Designing a minibinder against a bacterial CdiI immunity protein

A tryptophan sits in a loop of our target, a bacterial protein with a CdiI immunity domain, and offers its broad indole ring to an approaching partner. Facing it is a helical minibinder of 76 residues. Every structure and binding effect here comes from computation, and none has been measured.

The target sequence is: MSKDTILSKIDSVLLYFHNNSEPMAKTIYDKYFKLKSCIENDNLKYNLINGSVRAYLDAFNDWDNPILGTMGELEKNVALMIESNS

The starting binder is: PSLEERLKKLKEKFQEIFNEVKKIFKEKEINDEELLDALASLLQQYYVKYKSYVEKGADVDELIKIMKEIVKEKLQ

Predicted starting complex, target first:
Amino acid sequence: MSKDTILSKIDSVLLYFHNNSEPMAKTIYDKYFKLKSCIENDNLKYNLINGSVRAYLDAFNDWDNPILGTMGELEKNVALMIESNS
Amino acid sequence: PSLEERLKKLKEKFQEIFNEVKKIFKEKEINDEELLDALASLLQQYYVKYKSYVEKGADVDELIKIMKEIVKEKLQ
């Protein structure tokens, strides 16, 4: 997955959780926001969004949310990006 | 049973499996957060796939049996 595609998918997650007042939703938003900054500044050292799907499922009873597919895909591809940078 | 009832059963069973995995990690004091994250993502991915299979006529109980075997293997 290209860097531009990863950034685009991060934006989709940010849009989904934007202005959501639930504590876990804010936590997810903040992690994805920081991740975007780290990628844009070539300062990606740690997979900040690892565990996003688990955090969502722990907090919300909503297995059918399409954003979960995007989040899971990003967790995997950010890990791969970090490996390729090492 | 109707498609709606079968899909509801599938979701309920996946929630039960997720809850059991979390209970096992807590009771056995397993500190492997990466494994728990991976299992949650795995369950969600299989849920989406199995939902599609049930819509095409697959049996929920057989799918859940398979899912439990996969989870058991990952926990070893």

That tryptophan is the target's Trp63. Next to it is Asp64, and a nearby target helix carries Arg54 and Asp58. The binder meets this surface with its first and second helices. Each trial makes one replacement in the template, meaning the best design so far, and is judged against it.

We begin with F18L. The binder's Phe18, on the first helix, rests against the target's Arg54, Leu57, Asp58 and Trp63. Does F18L disrupt association with the target? No, predicted association is essentially unaffected. Leu18 reaches only Trp63, while the binder's Gln44 gains a hydrogen bond to the backbone of that tryptophan. The phenyl ring's wider reach seems dispensable, or else the new bond makes up for it. We keep the starting design.

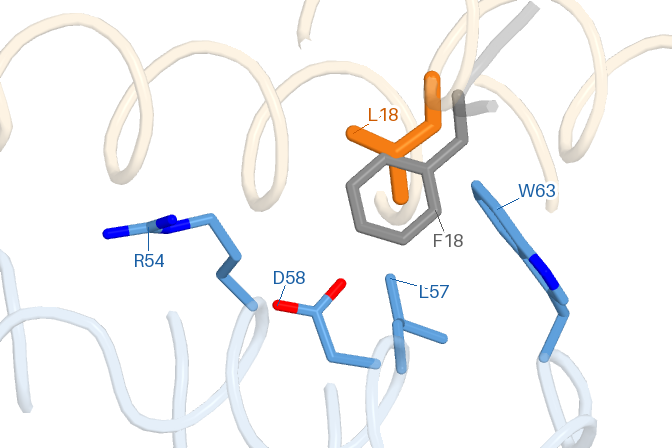
F18L beside the target's Arg54, Leu57, Asp58 and Trp63, with the old side chain gray, the new one orange and target residues blue. Here and below, any dashes link polar atoms that lie close in one sampled model; the text goes by what most predictions agree on, which may be fewer bonds.

On the binder's second helix, Tyr47 lies against the target's Trp63 and Asp64 and hydrogen-bonds to the aspartate. Is Y47K expected to increase affinity? No, a large decrease is expected, and the template stands. The variant has no reliable binding pose from which to read contacts. Lysine might seem a natural partner for aspartate, but a flexible charged chain probably cannot replace a flat ring that both packs and holds a hydroxyl in position.

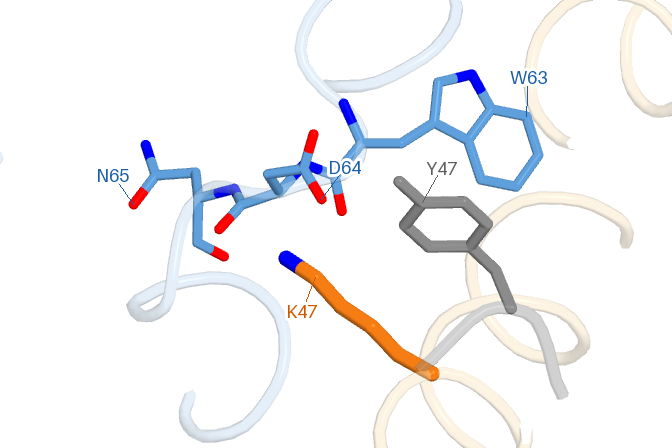
Y47K, laid onto the template's pose, near the target's Trp63, Asp64 and Asn65.

The binder's Leu36, also on the second helix, leans on the target's Arg54. Does the L36I variant outperform the template at binding? No, they are predicted to perform alike, so leucine stays. Ile36 touches the same arginine. Its stem can apparently accept either of these equally sized aliphatic neighbors.

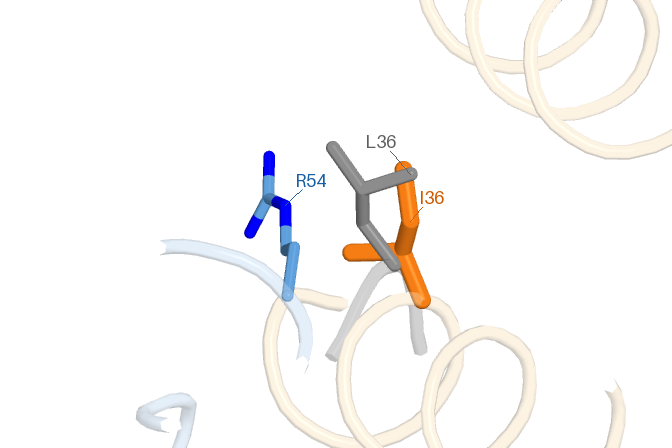
L36I next to the target's Arg54.

One helical turn along, the binder's Ala40 also sits against the target's Arg54. Plainly put, does A40W help or harm binding? It harms predicted binding severely and is dropped. No dependable arrangement of the complex emerges. Tryptophan can stack well on arginine, but where a methyl group already reaches the target, there is probably no room for an indole.

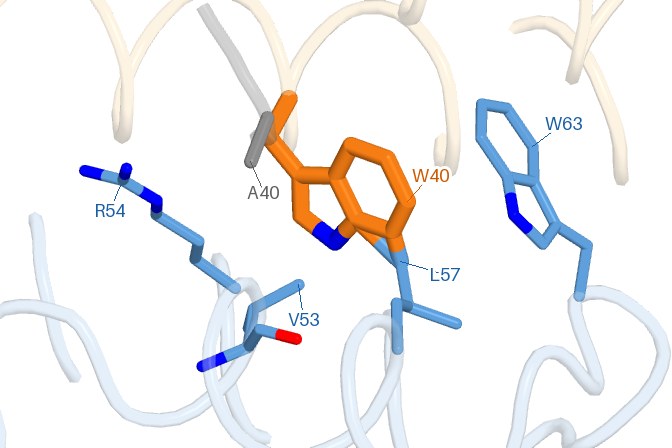
A40W among the target's Val53, Arg54, Leu57 and Trp63.

A40D puts a negative charge in place of that same methyl against the target's Arg54. Can it be regarded as beneficial for engaging the target? No, it is predicted to be highly detrimental, and Ala40 remains. Again the binder's placement is uncertain. Even aspartate may be too large here, and burying a carboxylate carries a cost that a nearby positive charge need not repay.

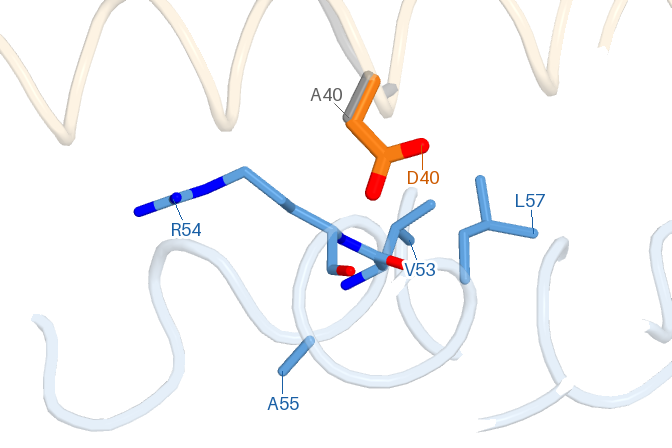
A40D, laid onto the template's pose, near the target's Val53, Arg54, Ala55 and Leu57.

Back on the first helix, the binder's Phe14 contacts the target's Trp63. If F14M went into the binder, would the complex be more or less stable? It is modelled as about equally stable, so the template is unchanged. Met14 still covers Trp63, and the binder's Gln44 again bonds to that residue's backbone. This suggests that position 14 can supply its hydrophobic surface without an aromatic ring.

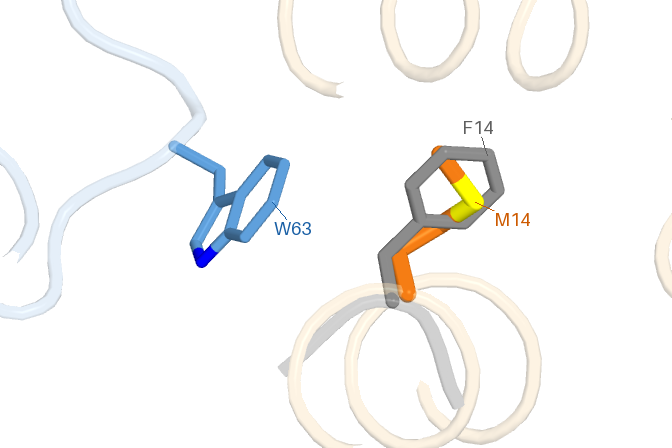
F14M against the target's Trp63.

Now take F18W, replacing the binder phenylalanine that spans the target's Arg54, Leu57, Asp58 and Trp63. Does it disrupt association? No, association is predicted to be promoted, and this variant becomes the template. Trp18 gives up Leu57 but keeps its packing on Arg54 and Trp63, and it hydrogen-bonds to Asp58. The binder's Gln44 also bonds to the Trp63 backbone, but it does that with F18L and F14M too, without a net gain. The likelier explanation is the indole NH, a donor that neither phenylalanine nor leucine can offer the aspartate.

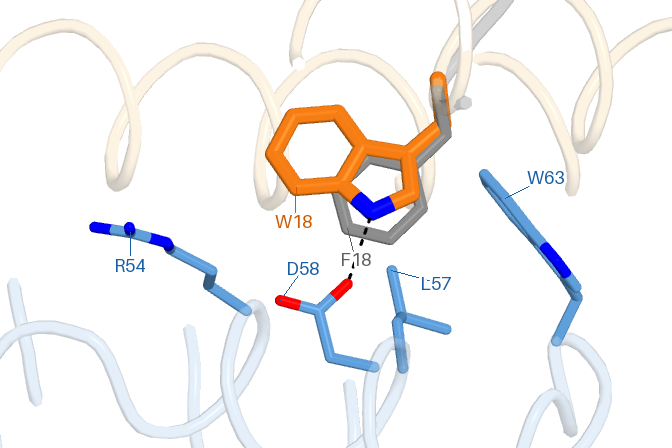
F18W with the target's Arg54, Leu57, Asp58 and Trp63.

The binder's Ser41, on the second helix, only grazes the target's Val53 and Gly72. Is S41I expected to increase affinity? Yes, an increase is expected, and Ile41 joins Trp18 in the template. It settles against the target's Val53, Gly72 and Glu75, while the binder's Gln44 lets go of Val53. Glycine, having no side chain, leaves a hollow on a helix surface, and a branched hydrophobic group plausibly fills it better than serine does.

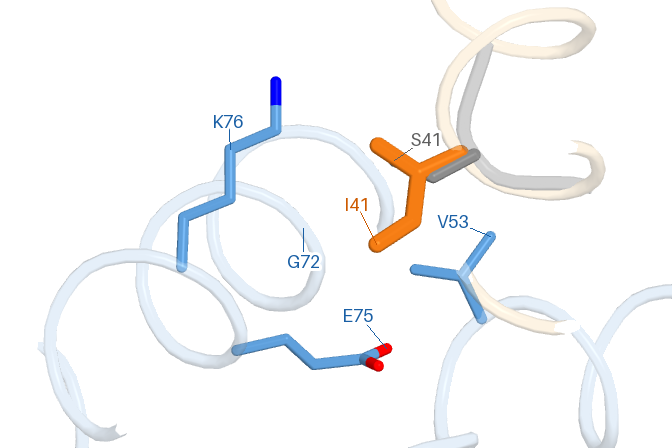
S41I near the target's Val53, Gly72, Glu75 and Lys76.

I41Y exchanges that isoleucine, which touches the target's Val53, Gly72 and Glu75, for an aromatic ring. Does this variant outperform the template? No, it is predicted to underperform, and we keep Ile41. Tyr41 lies on Gly72 and hydrogen-bonds to the backbone of the target's Glu73, but it loses Val53 and Glu75. The binder's Gln44 also loses both its packing and its hydrogen bond at Trp63. The longer side chain seems to overshoot the hollow and disturb its neighbors.

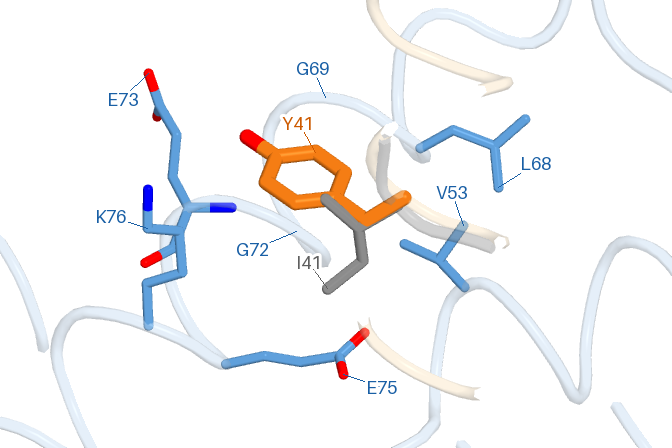
I41Y with the target's Val53, Gly72, Glu73 and Glu75.

Farther along the second helix, the binder's Gln45 makes only glancing contact with the target's Lys76. Does Q45E help or harm? It helps predicted binding, so the template now carries F18W/S41I/Q45E. Glu45 forms a salt bridge with Lys76, the probable source of the gain, since glutamate adds a complementary charge with almost no change of shape. Elsewhere, the binder's Gln15 moves its hydrogen bond from the target's Trp63 to Asn61 and packs against Trp63 instead.

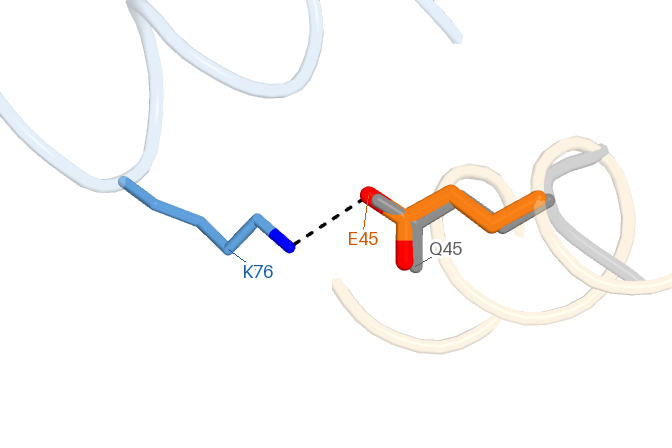
Q45E facing the target's Lys76.

Near the start of the second helix, the binder's Glu33 forms a salt bridge with the target's Arg54. Can E33A be regarded as beneficial? No, it is computed to be detrimental, and Glu33 stays. Ala33 hardly reaches the arginine. The binder's Gln15 also leaves Asn61 to bond with Trp63 again, and its Lys11 picks up contact with Trp63. The lost charge pair is the simplest explanation, even though the binder's Asp37 offers Arg54 another acidic partner.

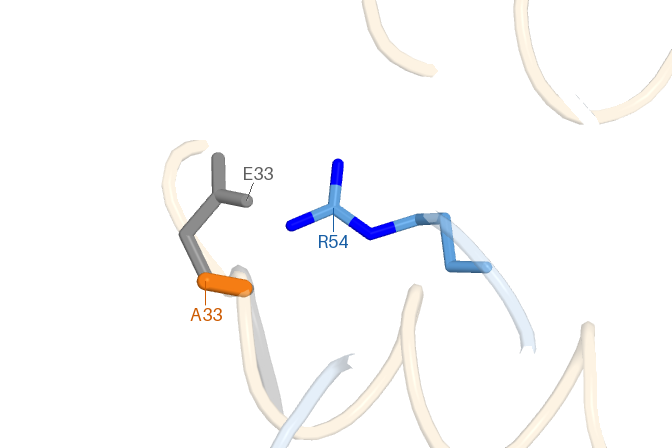
E33A beside the target's Arg54.

With A40K, we return to the binder's small alanine against the target's Arg54. Would the complex be more or less stable? It is predicted to be far less stable, with no trustworthy pose, and the replacement is discarded. Charge repulsion may contribute, but aromatic, acidic and basic side chains have now all fared badly here. All are larger than alanine, which points to lack of space.

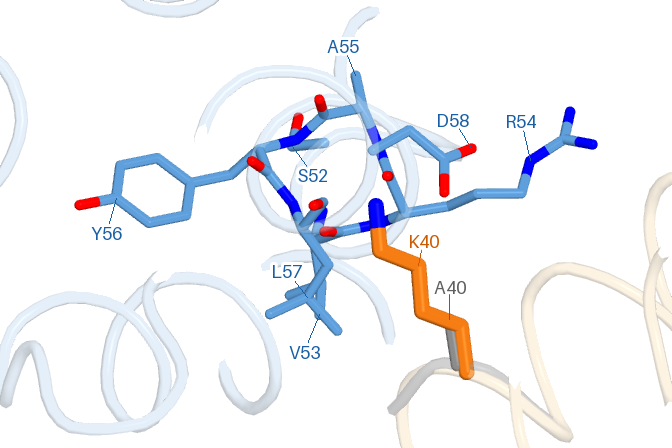
A40K, laid onto the template's pose, near the target's Val53, Arg54, Leu57 and Asp58.

On the first helix, the binder's Lys22 makes a salt bridge to the target's Asp58. Does K22N disrupt association? Yes, the prediction is that it does, so lysine is retained. Asn22 scarcely meets Asp58, presumably because it lacks both the length and the charge. Among smaller shifts, the binder's Ala40 gains contact with the target's Val53, evidently without making up the loss.

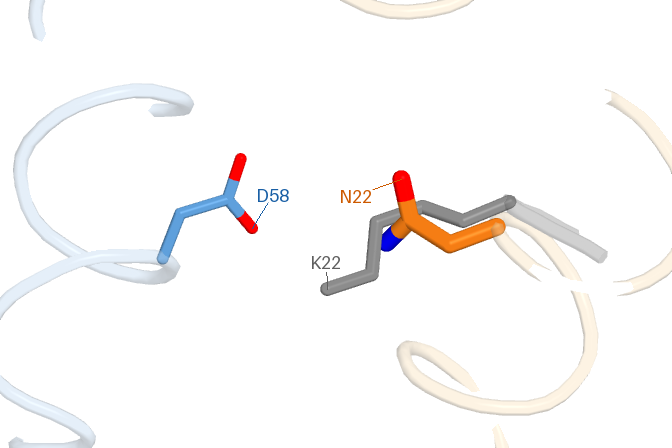
K22N across from the target's Asp58.

L36F places a ring where the binder's Leu36 leans on the target's Arg54. Is it expected to increase affinity? No, a decrease is expected, and Leu36 stays. Phe36 still packs on Arg54, so the local contacts do not explain the result. The binder's Gln15 again trades packing on Trp63 for a hydrogen bond, a shift seen with unrelated replacements too. Since isoleucine is tolerated, the ring may simply be too bulky.

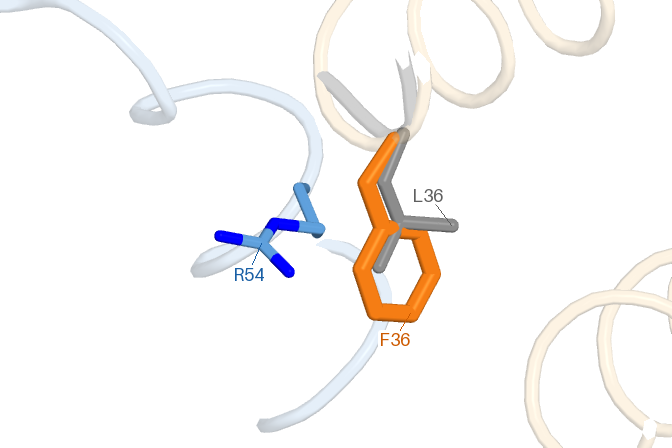
L36F against the target's Arg54.

Consider Y47W, where the binder's tyrosine covers the target's Trp63 and Asp64 and donates a hydrogen bond to Asp64. Does the variant outperform the template? No, it underperforms in the prediction and is set aside. Trp47 keeps the same contacts, hydrogen bond included, and the only loss is the packing of the binder's Gln15 on the target's Asn61. That leaves the cause unclear. With lysine faring so much worse, a ring seems valuable here, and tyrosine's shape may just fit best.

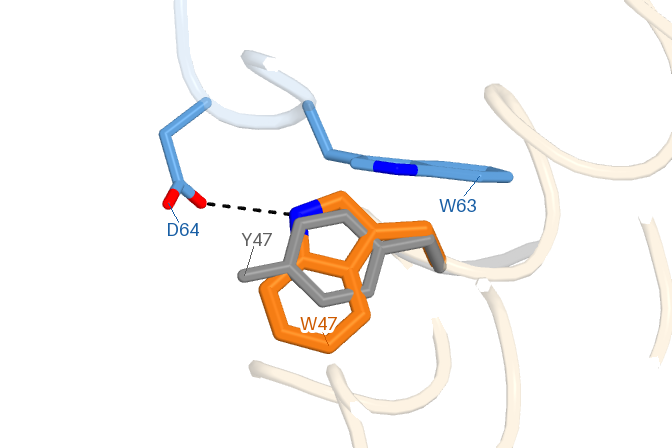
Y47W with the target's Trp63 and Asp64.

K22H offers an imidazole in place of the binder lysine that pairs with the target's Asp58. Does it help or harm? It harms predicted binding, and Lys22 stays. His22 does hydrogen-bond to Asp58, but the salt bridge is gone, as is the bond from the binder's Gln15 to the target's Asn61. Histidine is mostly uncharged at neutral pH. Together with the asparagine result, this suggests that polarity alone cannot stand in for a long, positive side chain.

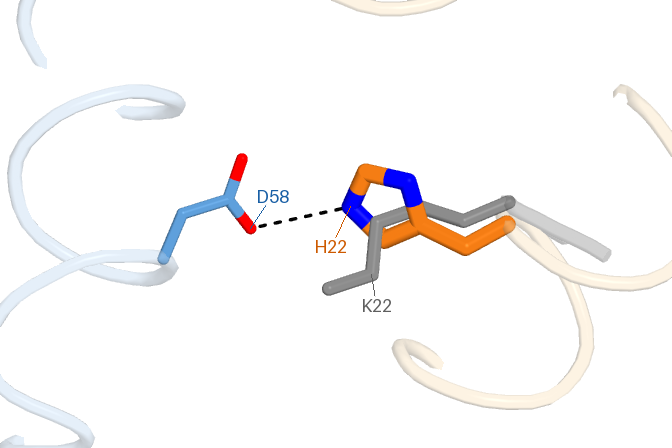
K22H next to the target's Asp58.

E45D shortens the binder glutamate that pairs with the target's Lys76. Can it be regarded as beneficial? No, it is predicted to be detrimental, and we keep Glu45. Asp45 still makes the salt bridge, while the binder's Gln15 withdraws from Asn61 and returns to bonding with Trp63. The contacts give no clear cause. Aspartate may reach the lysine less comfortably, and it generally suits a helix less well than glutamate.

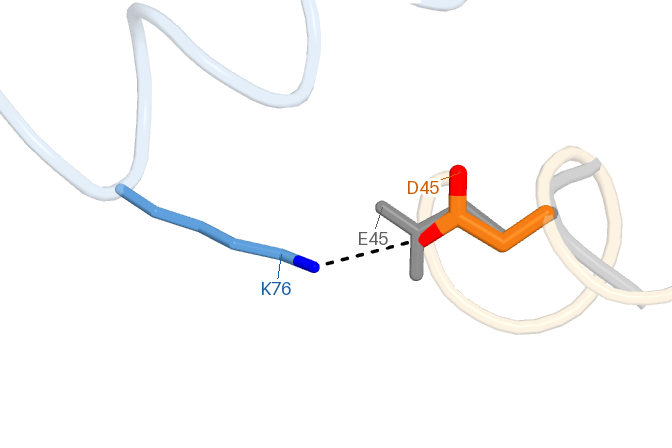
E45D facing the target's Lys76.

The best design overall is therefore F18W/S41I/Q45E. It is predicted to bind far better than the starting design, with a confidently modelled interface.

Its sequence is: PSLEERLKKLKEKFQEIWNEVKKIFKEKEINDEELLDALAILLQEYYVKYKSYVEKGADVDELIKIMKEIVKEKLQ

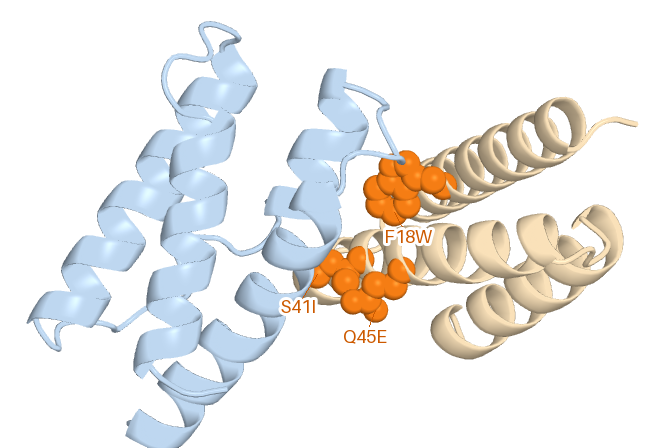
The final complex, with the target pale blue, the binder pale orange and the side chains that differ from the start as orange spheres.

What, then, does this target want? Around its Trp63, the predictions favor hydrophobic cover from the binder: phenylalanine or methionine at 14, tryptophan at 18, which also bonds to Asp58, and tyrosine at 47, which also bonds to Asp64. The binder's Gln15, Leu43 and Gln44 complete that cover, though they are never replaced here. Against the target's Arg54, the favored residues are leucine or isoleucine at 36 and alanine at 40, while isoleucine at 41 suits the patch by the target's Val53 and Gly72.

The predictions also favor long, complementary charges on the binder: Lys22 for the target's Asp58, Glu33 for its Arg54 and Glu45 for its Lys76. Untested salt bridges run from the binder's Asp37 to Arg54, and from its Lys11 and Lys51 to Asp64. Above all, the predictions argue against enlarging position 40 or putting lysine at 47. They also disfavor rings at 36 and 41, a larger ring at 47, and shortening or neutralizing the charged side chains at 22, 33 and 45.